The target was chorismate mutase from a Spirochaetales bacterium, and the binder was a nanobody, numbered here sequentially along its chain.

Target sequence: MESRVVAIRGAIQIAEDSCTAIGEATGRLFHAICMANTLLEEEMISIMFSLTPDLKSMNPATALRRNYPSIMVPLFCTQEAVIEGMLPRTIRVIIHCYSTREEIKHIYLDGAATLRRDLENNYS

Starting nanobody sequence: QVQLQESGGGLVQAGGSLRLSCAASGSISSDYAMTWYRQAPGKQREWVATMDSGGNTDYASSVEGRFTLSRDNAKNTVYLQMNSLKPEDTAVYYCNLYAFLKRYWGQGTQVTVSS

Structure prediction before any mutation:
């Protein structure tokens, strides 16, 4: 299988806007993505987060770097557009990486499981 | 440091069975995935089967229905039960362990299926 660039999506909904909640959720989401796709850091090109506007207490990119101080992968975070009907209190991530896998697994945790669209992602 | 040891390979007649083992030793979390690959002479290494950290299994179409993964968490060992073996299953079988951002390889075990 030839190596190609893929994009892996993830999201998690949290109960409150706090540093602790964002930090723990970011760690859970990143860990789940890595385990499901057996990712190595050297395969990652970039990790891009977004926050819904109701999350202001902590930058998920900062939280990730605190959990993994040696991580060299470029990190970025942006605020999501405000759209009627959007899911609140949500952290989203996209990881661009090299992969030889035939199938990639997108990860939607907690309340964000309602965001899964085109791909099945079994969290259990 | 984690080390992997495959065992259980050998010579078997077509239609027979073998059970491969991949045992992990060293400091390892219980949160890991294990994958079997195989490589026949002159061919590229191919994916055979994966057991993720939650115990879910997935198989290559060429082996589905004939091969079964199982895990003994107390021994940090994953087994590949290979039934209804065919000559085309002849290869060196490698196990690979993934433990969050780290990957380890075994040395391989030979499986030879005679017609």
């Amino acid at each position: 299988m030839e190596s190609r660039v893929v994009a892996i999506r993830g999201a998690i909904q949290i109960a409150e806007d706090s540093c602790t909640a964002i930090g723990e959720a970011t760690g859970r989401l990143f860990h789940a993505i890595c385990m499901a796709n057996t990712l190595l850091e050297e395969e990652m090109i970039s990790i891009m987060f977004s926050l819904t506007p109701d999350l202001k207490s902590m930058n998920p990119a900062t939280a990730l770097r605190r959990n993994y101080p040696s991580i060299m992968v470029p990190l970025f975070c942006t605020q999501e557009a405000v759209i009627e009907g959007m899911l609140p209190r949500t952290i989203r991530v996209i990881i661009h990486c090299y992969s030889t896998r035939e199938e990639i697994k997108h990860i939607y945790l907690d309340g964000a499981a309602t965001l899964r669209r085109d791909l099945e992602n079994n969290y259990s | 440091q984690v080390q992997l040891q495959e065992s259980g390979g050998g010579l078997v007649q077509a239609g027979g069975s073998l059970r491969l083992s991949c045992a992990a030793s060293g400091s390892i979390s219980s949160d890991y995935a294990m994958t079997w690959y195989r490589q026949a002479p002159g061919k590229q290494r191919e994916w055979v089967a994966t057991m993720d950290s939650g115990g879910n299994t997935d198989y290559a179409s060429s082996v589905e229905g004939r091969f079964t993964l199982s895990r003994d968490n107390a021994k940090n060992t994953v087994y590949l039960q290979m039934n209804s073996l065919k000559p085309e299953d002849t290869a060196v079988y490698y196990c690979n362990l993934y433990a969050f951002l780290k990957r380890y390889w075994g040395q391989g075990t030979q499986v030879t299926v005679s017609s």

Every structure described, and every gain, loss or absence of change in binding, was computed rather than measured.

The first variant carried Y98L in CDR3 and was predicted to bind far less strongly than the starting design, the initial incumbent. The binder's Y98 had packed against target residues C34, M35, T38, L39 and L40 and hydrogen-bonded to the backbone of C34 and L39. Leucine is shorter and has neither a ring nor a hydroxyl. With it, the nanobody could not be placed reliably on the target, which suggested that the tyrosine anchored the complex.

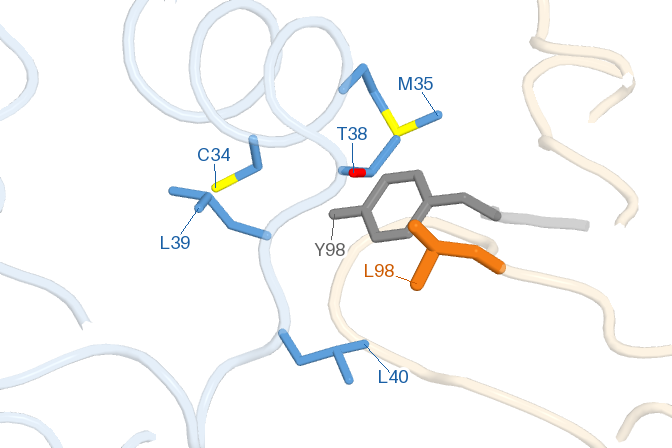
Y98L beside target residues C34, M35, T38, L39 and L40, with the old side chain in gray, the new one in orange and the target's residues in blue. The close-ups each come from a single predicted structure, whose polar contacts are dashed; some don't hold up in repeat predictions, and the text doesn't count them.

Our calculations indicated that S53R in CDR2, combined with R103M in CDR3, strongly disfavored complex formation. The binder's R103 had hydrogen-bonded to the target's T38, including its backbone, and rested against L40, whereas methionine, whose side chain cannot donate hydrogen bonds, only grazed both. The new R53 packed against the target's M35, but the binder's D31 lost its own contact there. Either mutation could have been responsible.

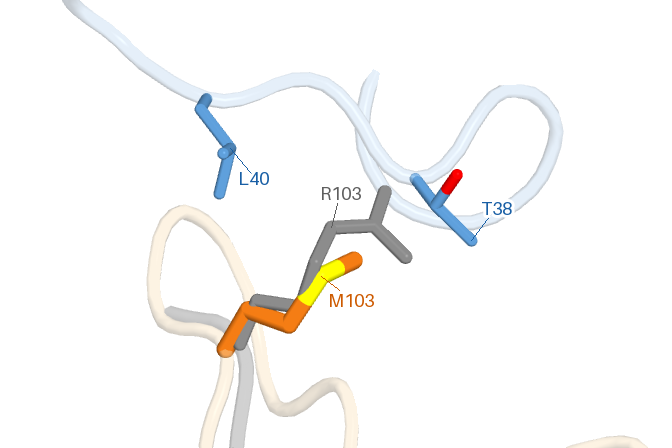
R103M beside target residues T38 and L40.

After D31S and Y32R, both in CDR1, the binder showed a predicted loss in affinity relative to the incumbent. Serine kept the hydrogen bond that aspartate had made to the target's H31 but no longer packed against M35. Arginine at binder position 32 merely brushed M35, as tyrosine had. The pair also made the loop more positive, and the effects of charge and packing could not be separated.

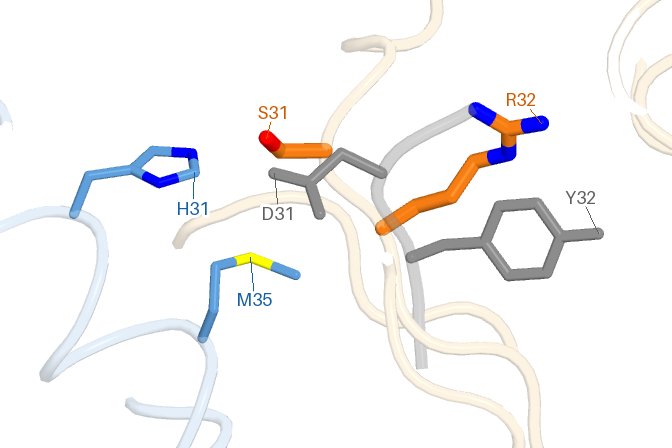
D31S and Y32R beside target residues H31 and M35.

There was reason to expect that F100H, in CDR3, made binding much weaker. The binder's F100 had lain against the target's F30, H31, C34 and Y68, a largely aromatic patch. Histidine kept no stable contact, the pose shifted, and the binder's R103 lost a hydrogen bond to T38, although the binder's L101 picked up contact with Y68. A smaller, more polar ring was apparently a poor match for this surface.

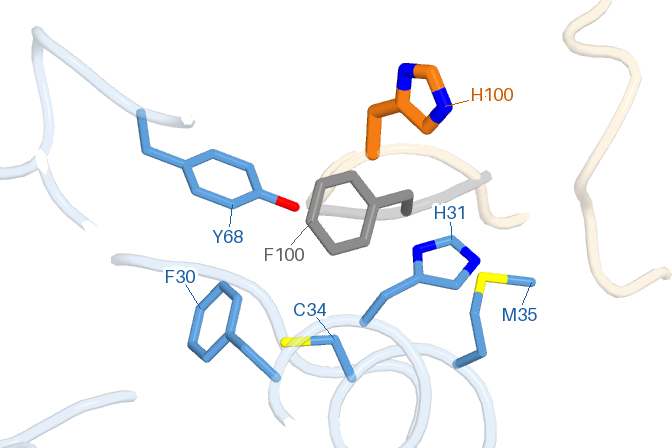
F100H beside target residues F30, H31, C34, M35 and Y68.

Introducing Y32W with Y98W brought a steep decline in predicted binding. No dependable pose emerged to replace the binder's extensive contacts at Y98 or its marginal one at Y32. Tryptophan is aromatic, but it is bulkier than tyrosine and holds its hydrogen-bond donor in a different place. It may have fitted poorly against the target's C34 and L39, though a contribution from position 32 could not be excluded.

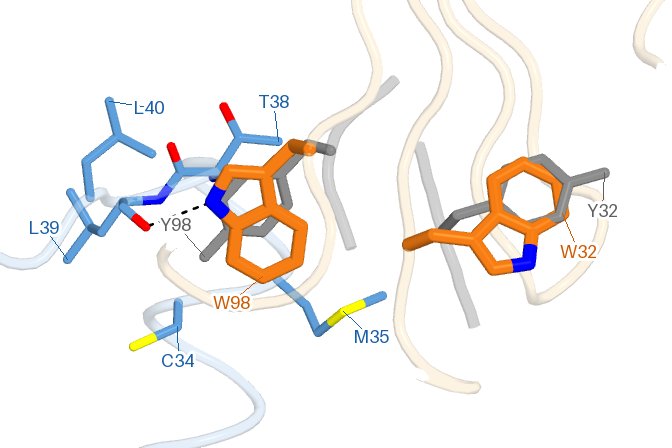
Y98W and Y32W with target residues C34, M35, T38, L39 and L40.

The A99S variant, altered in CDR3, was predicted to bind more strongly and became the incumbent. Neither alanine nor serine made a lasting contact with the target. Elsewhere, however, the binder's D58 in CDR2 gained salt bridges to the target's R101 and K105, and framework residue S61 gained a backbone hydrogen bond to the target's E102. The binder gave up the packing of D31 on M35 and one hydrogen bond from R103 to T38. Serine presumably acted indirectly, perhaps by adjusting the loop between Y98 and F100 and thus the seating of the nanobody.

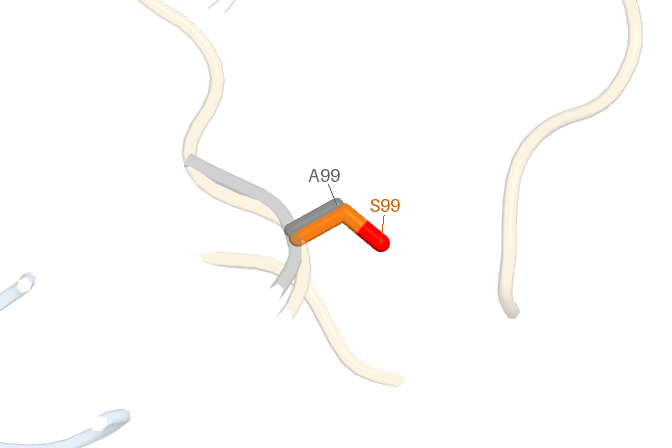
A99S, with no target residue near enough to be drawn.

In the calculations, adding D58R and F100N to this incumbent heavily disfavored the complex. Arginine replaced the acid that had paired with the target's R101 and K105, and small, polar asparagine replaced the ring on the aromatic patch. Neither new residue held a steady contact. The binder's S61 and R103 also lost hydrogen bonds, while its L101 gained contact with the target's E41. Two interactions had been removed at once, so the loss could not be apportioned.

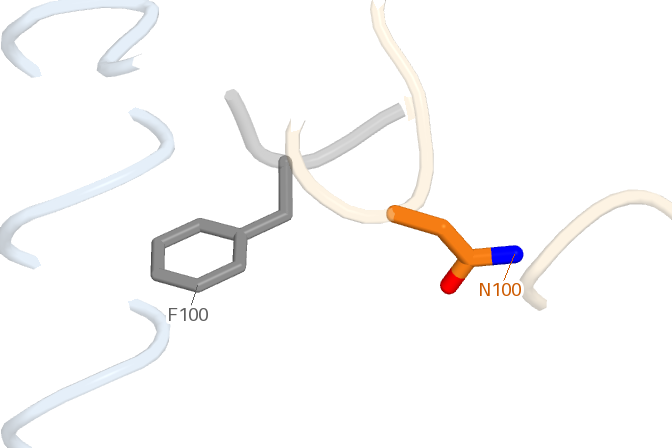
F100N, with the old binder laid onto the new pose and no target residue near enough to be drawn.

After L101I in CDR3, modelled affinity fell far below that of the incumbent. Like leucine, isoleucine packed against the target's C34, and it added both packing and a backbone-to-backbone hydrogen bond with E41. Yet the binder's D58 lost both salt bridges, and S61 lost its backbone bond to the target's E102. Branching close to the backbone may have repositioned the loop, gaining local contacts at the expense of distant ones.

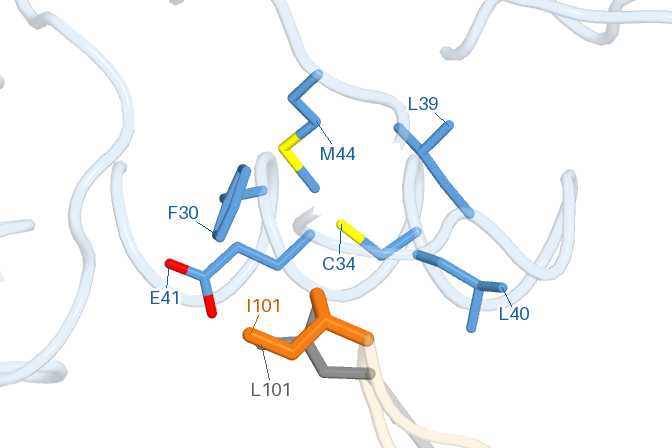
L101I beside target residues F30, C34, L39, L40, E41 and M44.

Y32Q together with D58G was expected to make binding much weaker. Glutamine skimmed the target's M35 as tyrosine had, but glycine left nothing to pair with the target's R101 and K105. The binder's S61 lost its bonds to E102, and its R103 exchanged a salt bridge with the target's E43 for a hydrogen bond to T38, coming close to the like-charged R101. Removal of the acid was a plausible cause, although it was not tested alone.

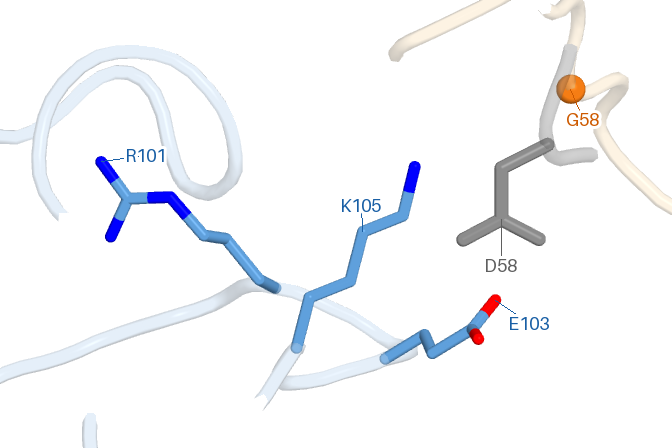
D58G beside target residues R101, E103 and K105.

Introducing F100L alone produced a large decline in computed binding. Leucine still packed against the target's H31, C34 and Y68 but did not reach F30. The binder's L101 also lost contact with C34, while its D31 regained M35. Hydrophobicity alone therefore seemed insufficient at position 100, where the size and flat face of phenylalanine probably mattered as well.

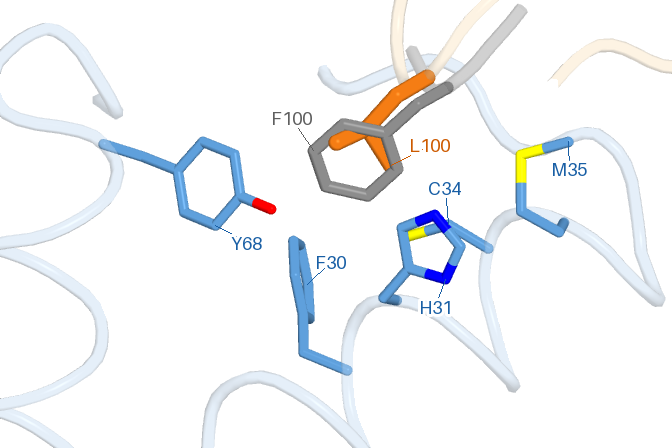
F100L beside target residues F30, H31, C34, M35 and Y68.

The variant combining D31E with N56D in CDR2 was predicted to bind more strongly, and both mutations joined A99S in the new incumbent. Glutamate, one methylene longer than aspartate, kept the hydrogen bond to the target's H31 and added packing against H31 and M35. Binder position 56 had no persistent contact before or after, though its new negative charge might have complemented the target's basic residues from a distance. The gain could be credited only to the pair.

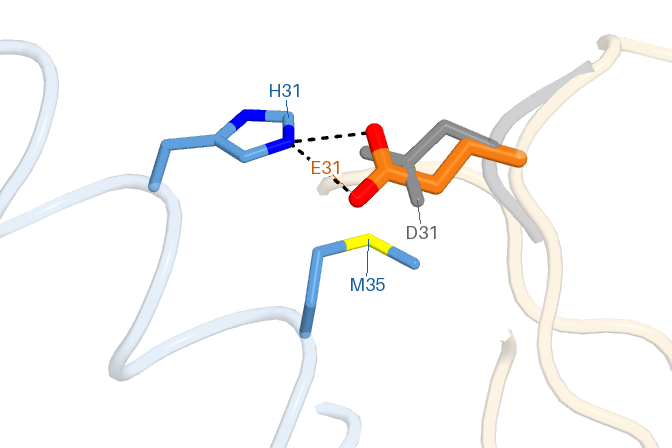
D31E beside target residues H31 and M35.

Our calculations indicated that F100L with R103T strongly disfavored association. Leucine again missed the target's F30, which the binder's L101 now touched instead. Short, uncharged threonine kept the packing on L40 but lost arginine's hydrogen bond to the T38 backbone and its salt bridge to E43. The binder's D58 also parted from K105. Because F100L had already been costly alone, this variant said little about threonine itself.

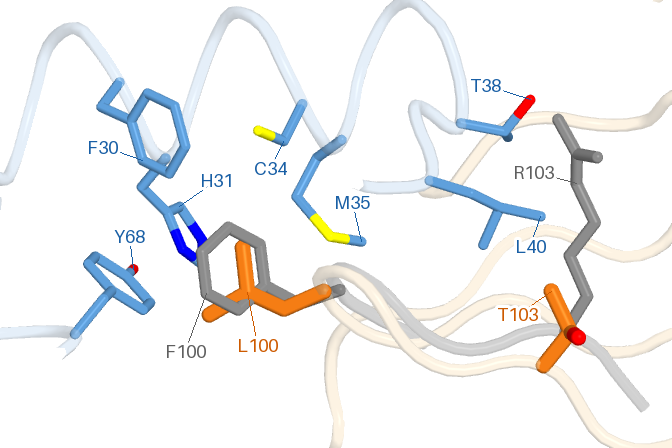
F100L and R103T with target residues F30, H31, C34, M35, T38, L40 and Y68.

After Y32G and the CDR2 mutation T50L, the binder showed a large predicted loss in affinity. Glycine gave up a faint contact with the target's M35, and leucine, like threonine, only brushed the target's T38 and R101. The binder's R103 gained a hydrogen bond to T38, but its E31 lost M35, and the salt bridges to the target's K105 and E43 disappeared. These two peripheral residues may have supported their neighbors, but their own contacts did not explain the result.

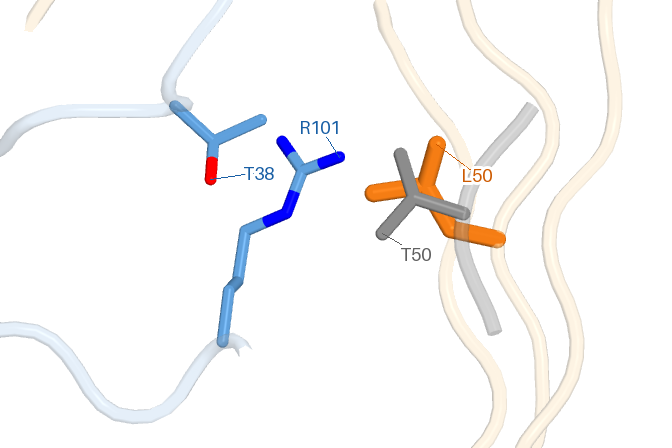
T50L beside target residues T38 and R101.

There was reason to expect much weaker binding from D58F combined with Y98L. Phenylalanine could not reproduce the salt bridges to the target's R101 and K105, and leucine again removed the tyrosine that had bonded to the backbone of C34 and L39. As with Y98L alone, no trustworthy pose was obtained, so the separate effect of D58F remained unknown.

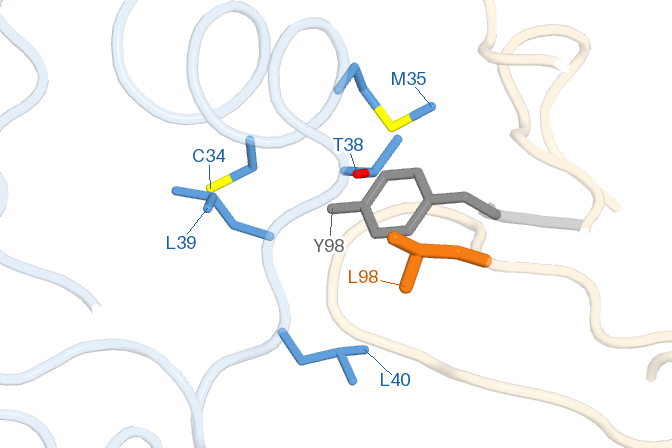
Y98L beside target residues C34, M35, T38, L39 and L40.

Introducing S53I with F100Y gave a sharp decline in modelled binding. Tyrosine kept all of phenylalanine's contacts, added the target's M35 and hydrogen-bonded to Y68. Isoleucine also packed against M35, which serine had hardly reached. Meanwhile the binder's E31 lost M35, and both D58 and framework residue W47 lost their contacts with the target's R101. Crowding around M35 may have displaced the nanobody, echoing the loss of that contact by position 31 in the variant containing S53R, but neither mutation was isolated.

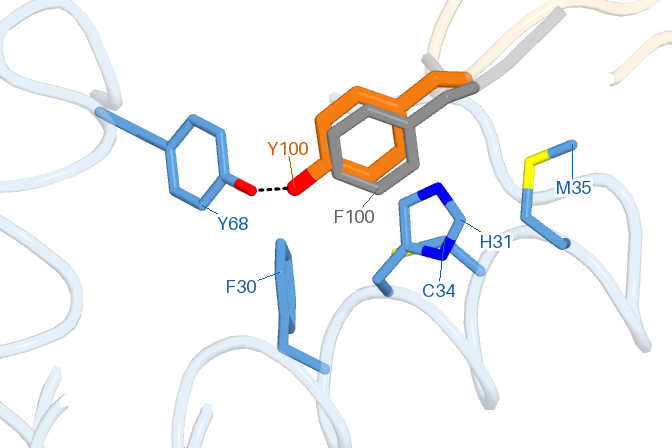
F100Y beside target residues F30, H31, C34, M35 and Y68.

The variant carrying S29P and E31D in CDR1 was predicted to bind about as strongly as the incumbent, which was retained. Binder position 29 stayed clear of the target with either residue. Aspartate only grazed the target's H31 and M35, without glutamate's hydrogen bond, while the binder's L101 gained packing on L40. Glutamate's extra contacts thus appeared dispensable in this setting, a further reason not to assign the earlier gain to D31E alone.

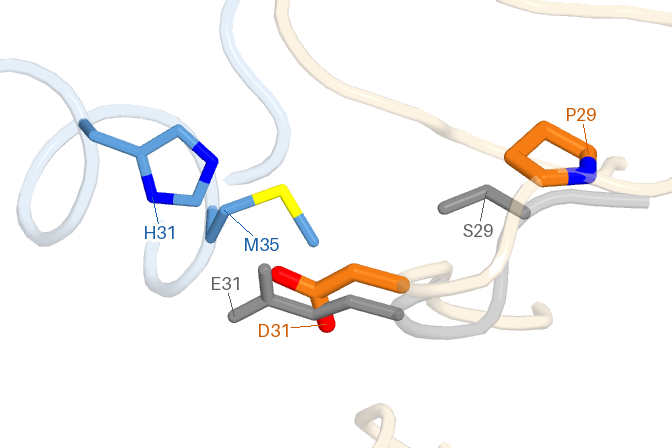
E31D and S29P with target residues H31 and M35.

According to the calculations, Y98K with F100Y greatly disfavored complex formation. Lysine put a flexible, charged chain where a ring had lain against the target's C34, M35 and L39, and tyrosine added a hydroxyl to the ring facing the aromatic patch. The complex could not be modelled with confidence. This matched every other replacement of the binder's Y98, although F100Y may also have contributed.

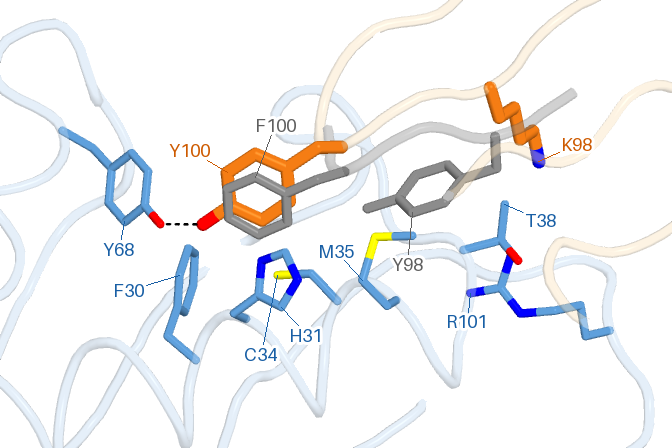
Y98K and F100Y with target residues F30, H31, C34, M35, T38, Y68 and R101.

After M34I in CDR1, predicted affinity was roughly on a par with that of the incumbent, and the mutation was not carried forward. Neither methionine nor isoleucine at this binder position engaged the target, and the only change in contacts was that the binder's L101 packed against L40. A hydrophobic exchange away from the interface was apparently tolerated.

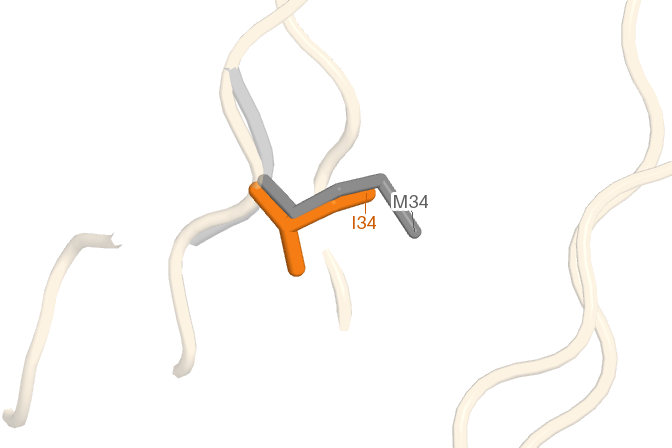
M34I, with no target residue near enough to be drawn.

The best design overall carried D31E, N56D and A99S. It had a confidently modelled interface and was predicted to bind far more strongly than the starting nanobody.

Final sequence: QVQLQESGGGLVQAGGSLRLSCAASGSISSEYAMTWYRQAPGKQREWVATMDSGGDTDYASSVEGRFTLSRDNAKNTVYLQMNSLKPEDTAVYYCNLYSFLKRYWGQGTQVTVSS

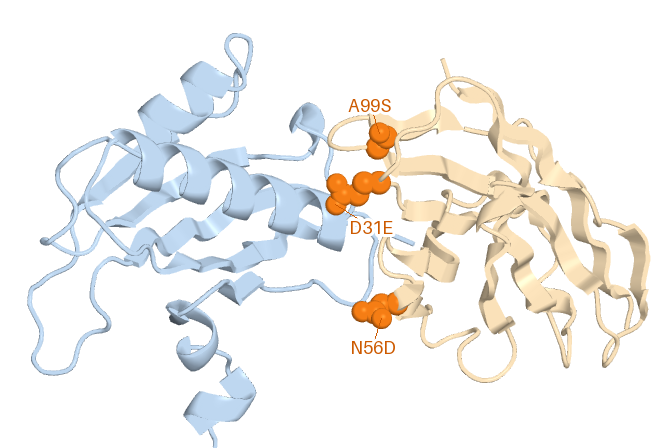
The whole final complex, with the target in pale blue, the binder in pale orange and the side chains that differ from the start as orange spheres.

Against this target, the predictions favored an interface built on two aromatic residues of CDR3. Tyrosine at binder position 98 packed along the target from C34 to L40 and bonded to its backbone, while phenylalanine at 100 covered F30, H31, C34 and Y68. Beside them, the binder was best served by serine over alanine at 99 and leucine over isoleucine at 101. Arginine at 103 supplied the reach and charge to engage the target's T38, L40 and E43, although it was only ever replaced alongside other mutations.

The predictions also favored a second, largely polar contact area, where the binder's D58 paired with the target's R101 and K105, supported by W47 against R101 and S61 bonded to E102. Acids at binder positions 31 and 56 were favored together, with either glutamate or aspartate apparently acceptable at 31. The changes to avoid were any tested replacement of Y98 or F100 and, on the weaker evidence of paired mutations, removing the charge at 58 or 103, enlarging position 53 or replacing Y32. New local contacts were no guarantee of a predicted gain, particularly when the salt bridges of D58 were lost as they formed.